# Designing a minibinder against a YqcC-like domain

How can a small helical protein cover a surface that mixes oily side chains with charged ones? Burying hydrocarbon is generally favorable, but a polar group stripped of water needs a new partner. Our target, a YqcC-like domain-containing protein from Gammaproteobacteria, poses this problem. None of these binders has been made or tested; structures and binding outcomes alike are computed.

Target sequence: MDKYRHSMLLLEMLEAALRNAERWESAPPSNTALASAEPFAVDTLSCSQWLQWIFIPRMTQLIALKQPLPQHFELSPYVEEAMKHDSGVNIILGVTRELDNLFKAQ

Starting minibinder: MSKEELIEKAEEILDEIIEKYEKYIEEAKNKGESPKKIRIHKAYLFLLKFQFWSVIFEIKLLQ

Computed backbone of the complex, before any changes:
Amino acid sequence: MDKYRHSMLLLEMLEAALRNAERWESAPPSNTALASAEPFAVDTLSCSQWLQWIFIPRMTQLIALKQPLPQHFELSPYVEEAMKHDSGVNIILGVTRELDNLFKAQ
Amino acid sequence: MSKEELIEKAEEILDEIIEKYEKYIEEAKNKGESPKKIRIHKAYLFLLKFQFWSVIFEIKLLQ
Repeated sequence: MDKYRHSMLLLEMLEAALRNAERWESAPPSNTALASAEPFAVDTLSCSQWLQWIFIPRMTQLIALKQPLPQHFELSPYVEEAMKHDSGVNIILGVTRELDNLFKAQ
Repeated sequence: MSKEELIEKAEEILDEIIEKYEKYIEEAKNKGESPKKIRIHKAYLFLLKFQFWSVIFEIKLLQ
């Protein structure tokens, strides 16, 4: 499976994991929250919101345009710490670990 | 400055920032910071990388 197809599959699985954990929102955060000048948006977005509204859309766009994907990817440490008390964390980590493995080999 | 020159400069700045922060993380490991604290540092590095990659990508889309 080529890297773009594999990445897209994993992003679809990540959305499914977020929906399964009841963390998938139907309405976006405010424009102010999305436009945070902080690289992490940690003061305005939760980890699950960041995944849904920033990460997945950006990665999907990169894949659609056949652009270089990020290398040396360690998304799982962020998810593990930010969602450590979330009952859905293990399902989400299962997917993000696969994403980390995929981009580690680049 | 051309689009290509802007991208090249942005990538150089990103590489320098990543190198400095990776060195900081390695020094934190050597000082015996807990695995939990190291994961937090790596999380911030990832988010920083992703933000800069996003900015570089937006520059590439400029006409």

The binder lays its second helix across the site. Binder Phe46, Leu47 and Phe50 meet an aromatic patch around target Trp50, flanked by target Glu74, Glu80 and Glu81 on one side and Arg58 on the other. Each round mutates the incumbent, the best design so far, and is judged against it.

## The aromatic center and its edge

Round 1 modifies the binder through Phe46Tyr, and its predicted affinity falls. Binder Phe46 nestles against target Trp50, Phe55, Phe73, Glu74 and Leu75. Tyrosine adds only a hydroxyl, which may be hard to fit or solvate in this largely nonpolar pocket. The variant has no reliably modelled pose to confirm that.

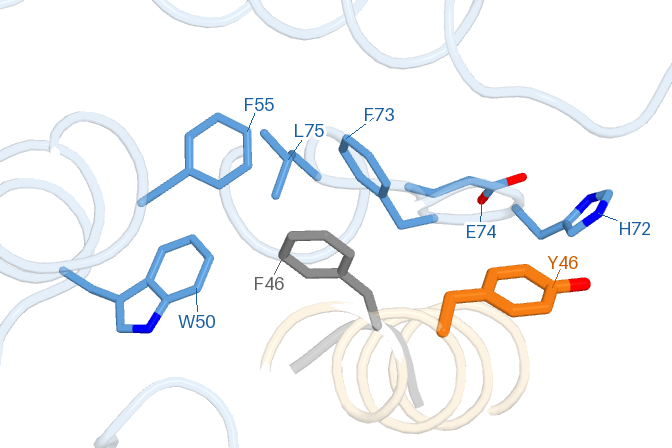
Phe46Tyr, with the old side chain gray, the new one orange, and target residues including Trp50 and Phe55 blue. Dashes in these pictures mark polar contacts in a single prediction; the text goes by what most predictions agree on, which may be fewer bonds.

In round 2, predicted binding after Phe46Asn/Leu61Gly is worse than the incumbent's. The new contacts are uncertain. Asparagine would underfill the aromatic pocket, while glycine, replacing a leucine that only grazes target Gln61 and Leu65, could fray the helix end. Either may contribute.

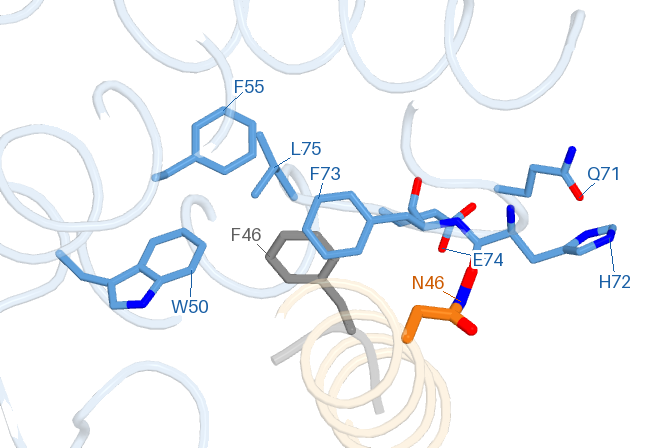
Phe46Asn beside target Trp50, Phe55, Phe73 and Leu75.

Round 3 brings the Phe46Asp/Phe57Met variant. The computed verdict: an impaired binder. Again, the complex cannot be placed with confidence. Aspartate would bury a charge among rings, and methionine removes the flat face that binder Phe57 presents to target Leu62, Leu65 and their neighbors. The two effects cannot be separated.

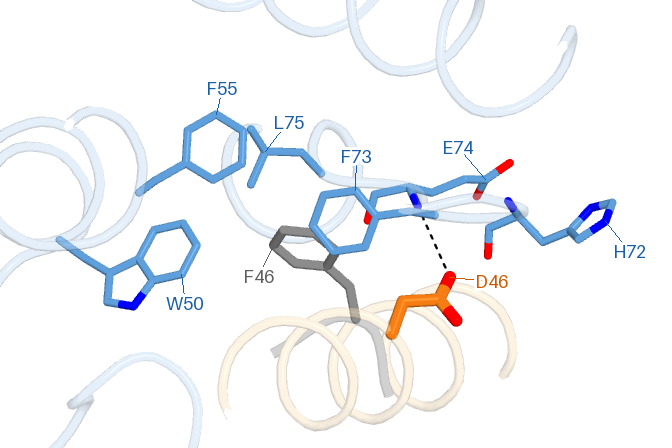
Phe46Asp with target Trp50, Phe55 and Phe73.

Round 4 alters the binder by Glu58Met, and its predicted grip stays about as it was. Binder Glu58 forms a salt bridge with target Arg58, which neutral methionine cannot do. That pairing may be worth little, though the variant's pose is too uncertain to explain the result. The starting design remains the incumbent.

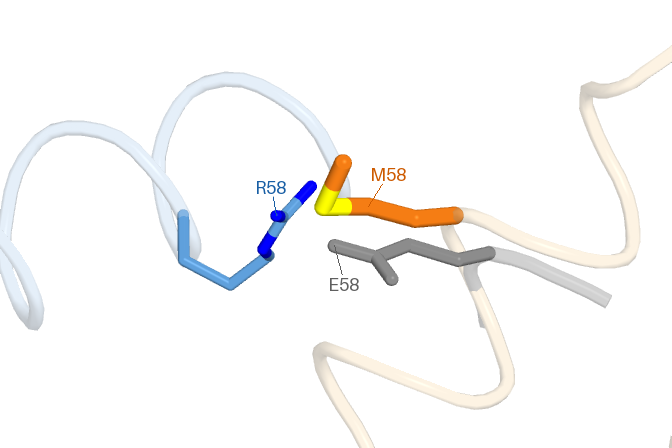
Glu58Met opposite target Arg58.

## The acidic flank and the helix's far end

In round 5, Ile40Leu appears to leave the modelled binder far better at binding, and it becomes the incumbent. Both isomers rest against target Glu81, but the pose shifts. Binder Arg39 replaces Lys42 as the salt-bridge partner of target Glu74, binder Tyr44 reaches target Tyr78, and binder Phe46 reaches target Pro70. Binder Lys36 also escapes the like charge of target Lys84. Leucine branches farther from the backbone and suits helices better, which may permit this reseating.

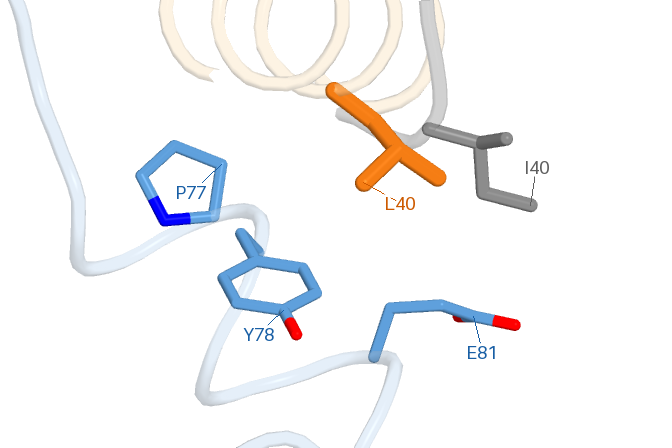
Ile40Leu near target Pro77, Tyr78 and Glu81.

Through Lys36Ala/Leu40Ile, in round 6, predicted affinity falls sharply. Binder position 36 only skims the target before and after. With isoleucine back against target Glu81, binder Arg39 returns target Glu74 to binder Lys42, and binder Tyr44 leaves target Tyr78. This mirror of round 5 points to position 40, without clearing the alanine.

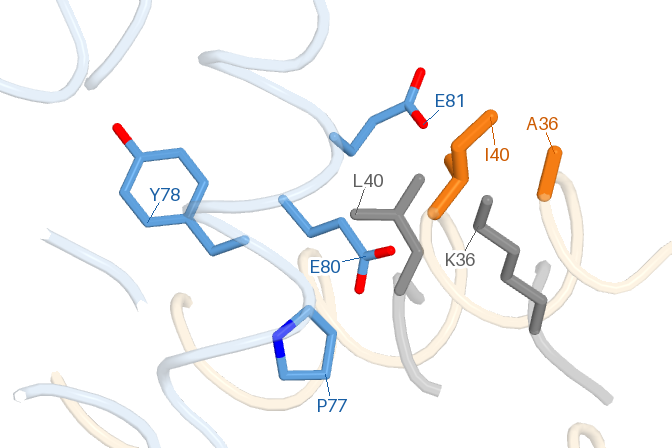
Lys36Ala/Leu40Ile with target Pro77, Tyr78, Glu80 and Glu81.

Predicted binding after Ala10Leu/Phe57Leu, in round 7, is far worse than the incumbent's. Binder Phe57 spans target Gln61, Leu62, Leu65 and Gln67, whereas leucine keeps only Gln61, suggesting that this shelf needs reach as well as hydrophobicity. Position 10, in the binder's first helix, makes no lasting target contact, although an indirect effect is possible.

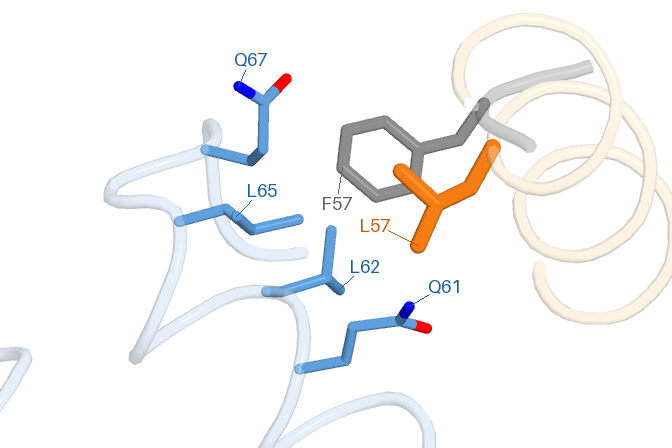
Phe57Leu facing target Gln61, Leu62, Leu65 and Gln67.

## The loops beside the center

Round 8 considers the Trp53Val variant, and the prediction is an impaired binder. Binder Trp53 has no persistent contact in the incumbent, while valine touches target Pro70, so local contacts do not explain the loss. The pose moves, however, breaking the bridge from binder Arg39 to target Glu74 and returning binder Lys36 toward target Lys84. Valine's poor helix preference may play a part.

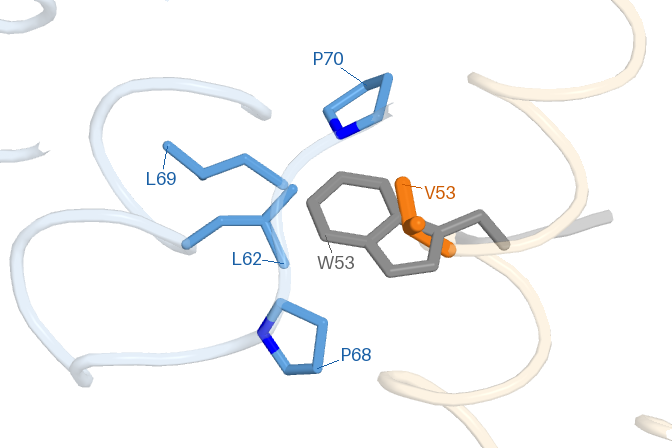
Trp53Val near target Pro68 and Pro70, with the old binder laid onto the new pose.

Round 9 alters the binder by Lys36Glu/Leu48Met, leaving its expected grip about the same. Binder position 36 goes from brushing target Glu80 to having no regular partner, and methionine keeps leucine's contact with target Phe40. A new hydrogen bond from binder Gln51 to the backbone of target Ala41 brings no evident net gain. Neither mutation is kept.

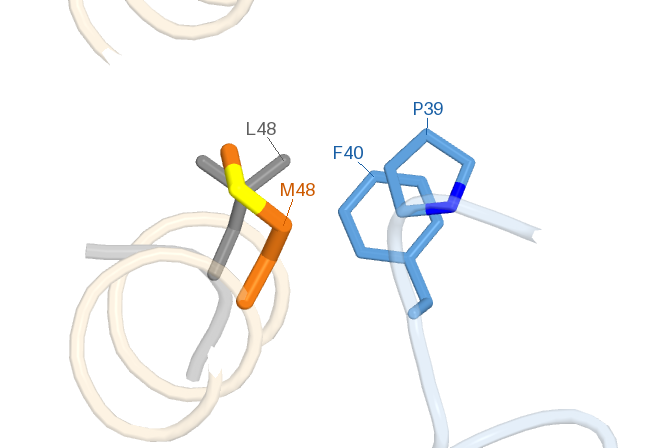
Leu48Met beside target Pro39 and Phe40.

In the round 10 model, Ala10Leu/Lys49Glu appears to leave the binder better at binding, and both mutations carry forward. Binder Lys49 has no stable partner, but glutamate lies against target Pro70 and His72, hydrogen bonding to the backbone of Gln71 and His72 and to the histidine side chain. A carboxylate suits a loop that offers NH donors.

The pose adjusts too: binder Glu22 bonds to target His72, and binder Lys36 and Arg39 pair with target Glu81 and Glu80, while the bridge to target Glu74 and contacts with Tyr78 are lost. Since binder Leu10 stays off the target, Glu49 is the likelier cause, but it is not tested alone.

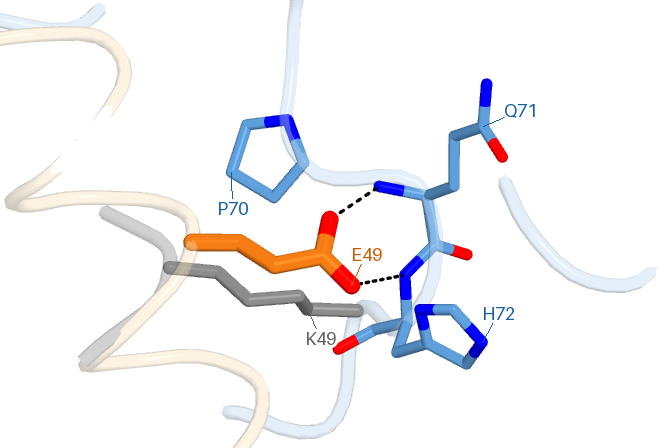
Lys49Glu at target Pro70, Gln71 and His72, with the old binder laid onto the new pose.

## The surface between target Phe40 and Arg58, and the rim

Round 11 modifies the binder through Leu14His/Leu47Ser, and its computed affinity falls. Binder Leu47 covers target Pro39, Phe40 and Trp50. Serine gains a hydrogen bond to the Phe40 backbone but no longer reaches Trp50, and the bridges to target Glu80 and Glu81 disappear. Binder His14, off the interface, might also disturb packing between the helices.

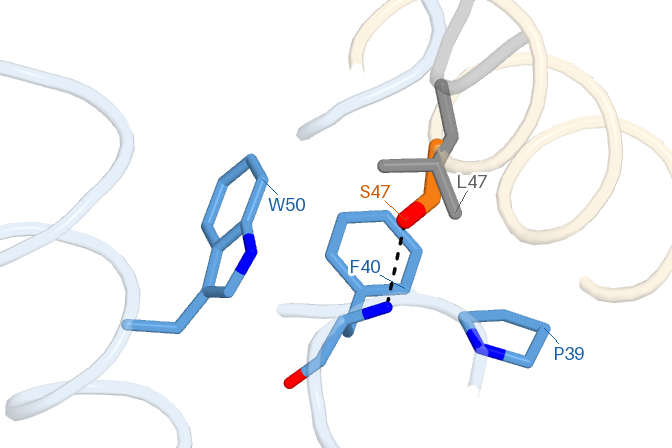
Leu47Ser with target Pro39, Phe40 and Trp50.

After Trp53Gln/Ser54Thr in round 12, modelled binding is far worse than the incumbent's. Binder Trp53 now lies on target Pro68 and Pro70, a favorable pairing of rings, whereas glutamine scarcely reaches target Leu62 and Pro68. Threonine still touches target Arg58 but loses serine's hydrogen bonds to it, and binder Glu58 loses its salt bridge. Both mutations plausibly cost something.

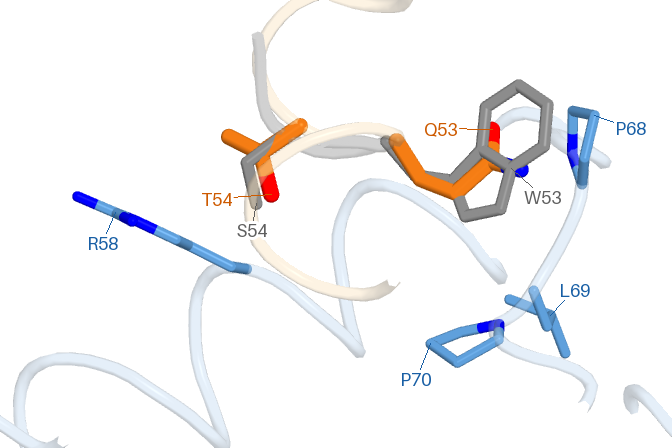
Trp53Gln/Ser54Thr beside target Arg58, Pro68 and Pro70.

Round 13 examines the Arg39Lys variant. The predicted verdict: a roughly equivalent binder. Lysine keeps the contact with target Pro77 but drops the bridge to Glu80, suggesting that this ion pair adds little, perhaps because water competes for it. Arginine stays.

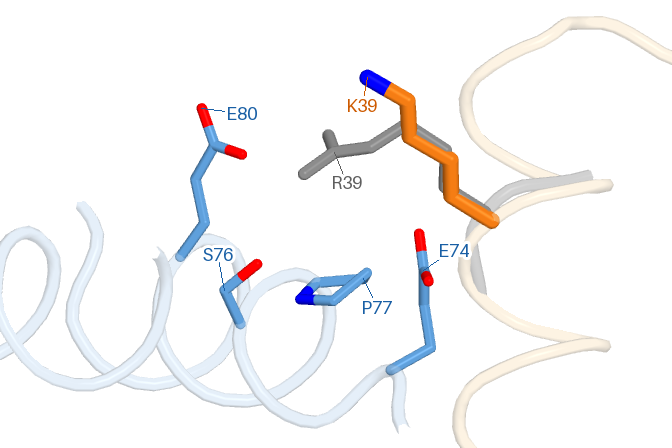
Arg39Lys near target Glu74, Pro77 and Glu80.

Round 14 alters the binder by Leu47Ser alone, and its predicted grip loosens. Serine retains target Pro39 and Phe40 but again misses Trp50, and binder Phe46 slips off target Phe55. This mutation could thus account for round 11 by itself, probably through lost nonpolar bulk.

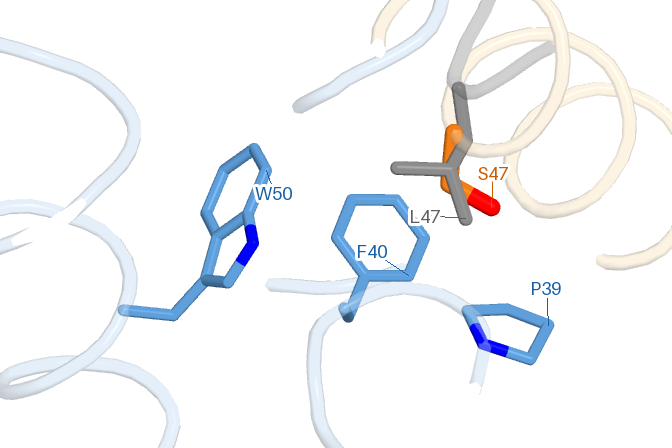
Leu47Ser shown against target Pro39, Phe40 and Trp50.

As modelled in round 15, Leu47Ser/Ser54Thr appears to leave the binder far worse at binding. Position 47 loses target Trp50 as before, and position 54 gives up its hydrogen bonds to target Arg58. The drop exceeds that for Leu47Ser alone, implicating threonine, whose extra methyl may spoil the bonding geometry.

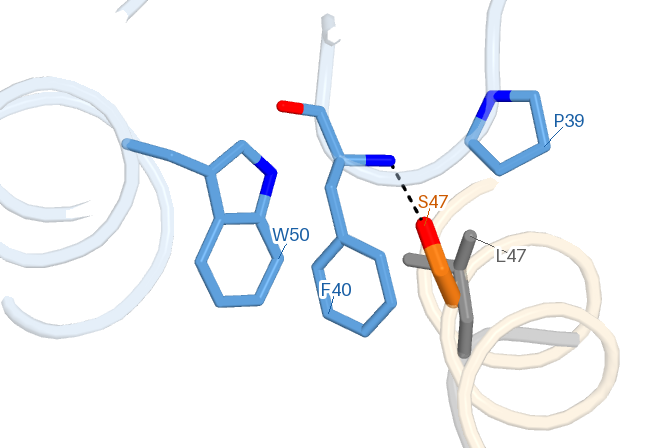
Leu47Ser and nearby target Pro39, Phe40 and Trp50.

Round 16 modifies the binder through Ile17Asn/Gln51Arg, and its predicted affinity rises. Both mutations join the incumbent. Binder Gln51 has no consistent contact at this stage, but the longer arginine donates hydrogen bonds to the backbone of target Ala37 and Glu38. That probably explains the gain, although a contribution from Asn17, off the interface in the binder's first helix, cannot be excluded.

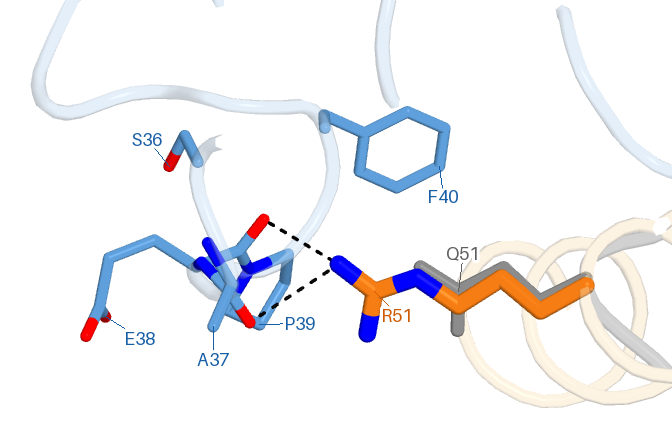
Gln51Arg along the target loop from Ser36 to Phe40.

In round 17, expected binding after Leu47Ser/Trp53Gln is worse than the incumbent's. Serine loses target Trp50, glutamine leaves target Pro68 and Pro70, and binder Arg51 loses its bond to target Glu38. Both mutations trade nonpolar surface for smaller polar groups, and their shares of the loss are unresolved.

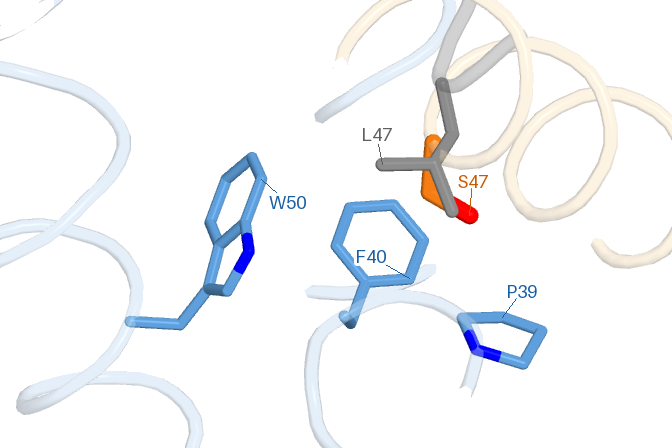
Leu47Ser facing target Pro39, Phe40 and Trp50.

## The whole interface

The best design comes from round 16 and carries Ala10Leu/Ile17Asn/Ile40Leu/Lys49Glu/Gln51Arg. It is predicted to bind far better than the start, with a confidently modelled interface.

Final sequence: MSKEELIEKLEEILDENIEKYEKYIEEAKNKGESPKKIRLHKAYLFLLEFRFWSVIFEIKLLQ

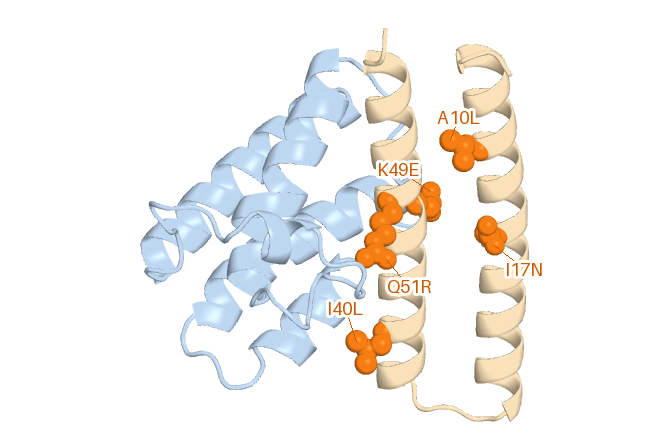
The final complex, with the target pale blue, the binder pale orange, and side chains that differ from the start as orange spheres.

The predictions favor a binder helix with a bulky nonpolar face: Phe46, Leu47 and the unvaried Phe50 around target Trp50, binder Trp53 over the loop prolines, and binder Phe57 across target Leu62 and Leu65. At binder position 40, they strongly prefer leucine to isoleucine.

Around that face, they favor well-placed hydrogen bonds: a small serine at binder position 54 for target Arg58 and, on the evidence of paired mutations, glutamate at 49 and arginine at 51 for the target's loop backbones. Salt bridges from binder positions 39 and 58 appear more negotiable. The changes to avoid, by these predictions, are polar groups at binder position 46, smaller side chains at 47, 53 or 57, and branching next to the backbone at 40 or 54.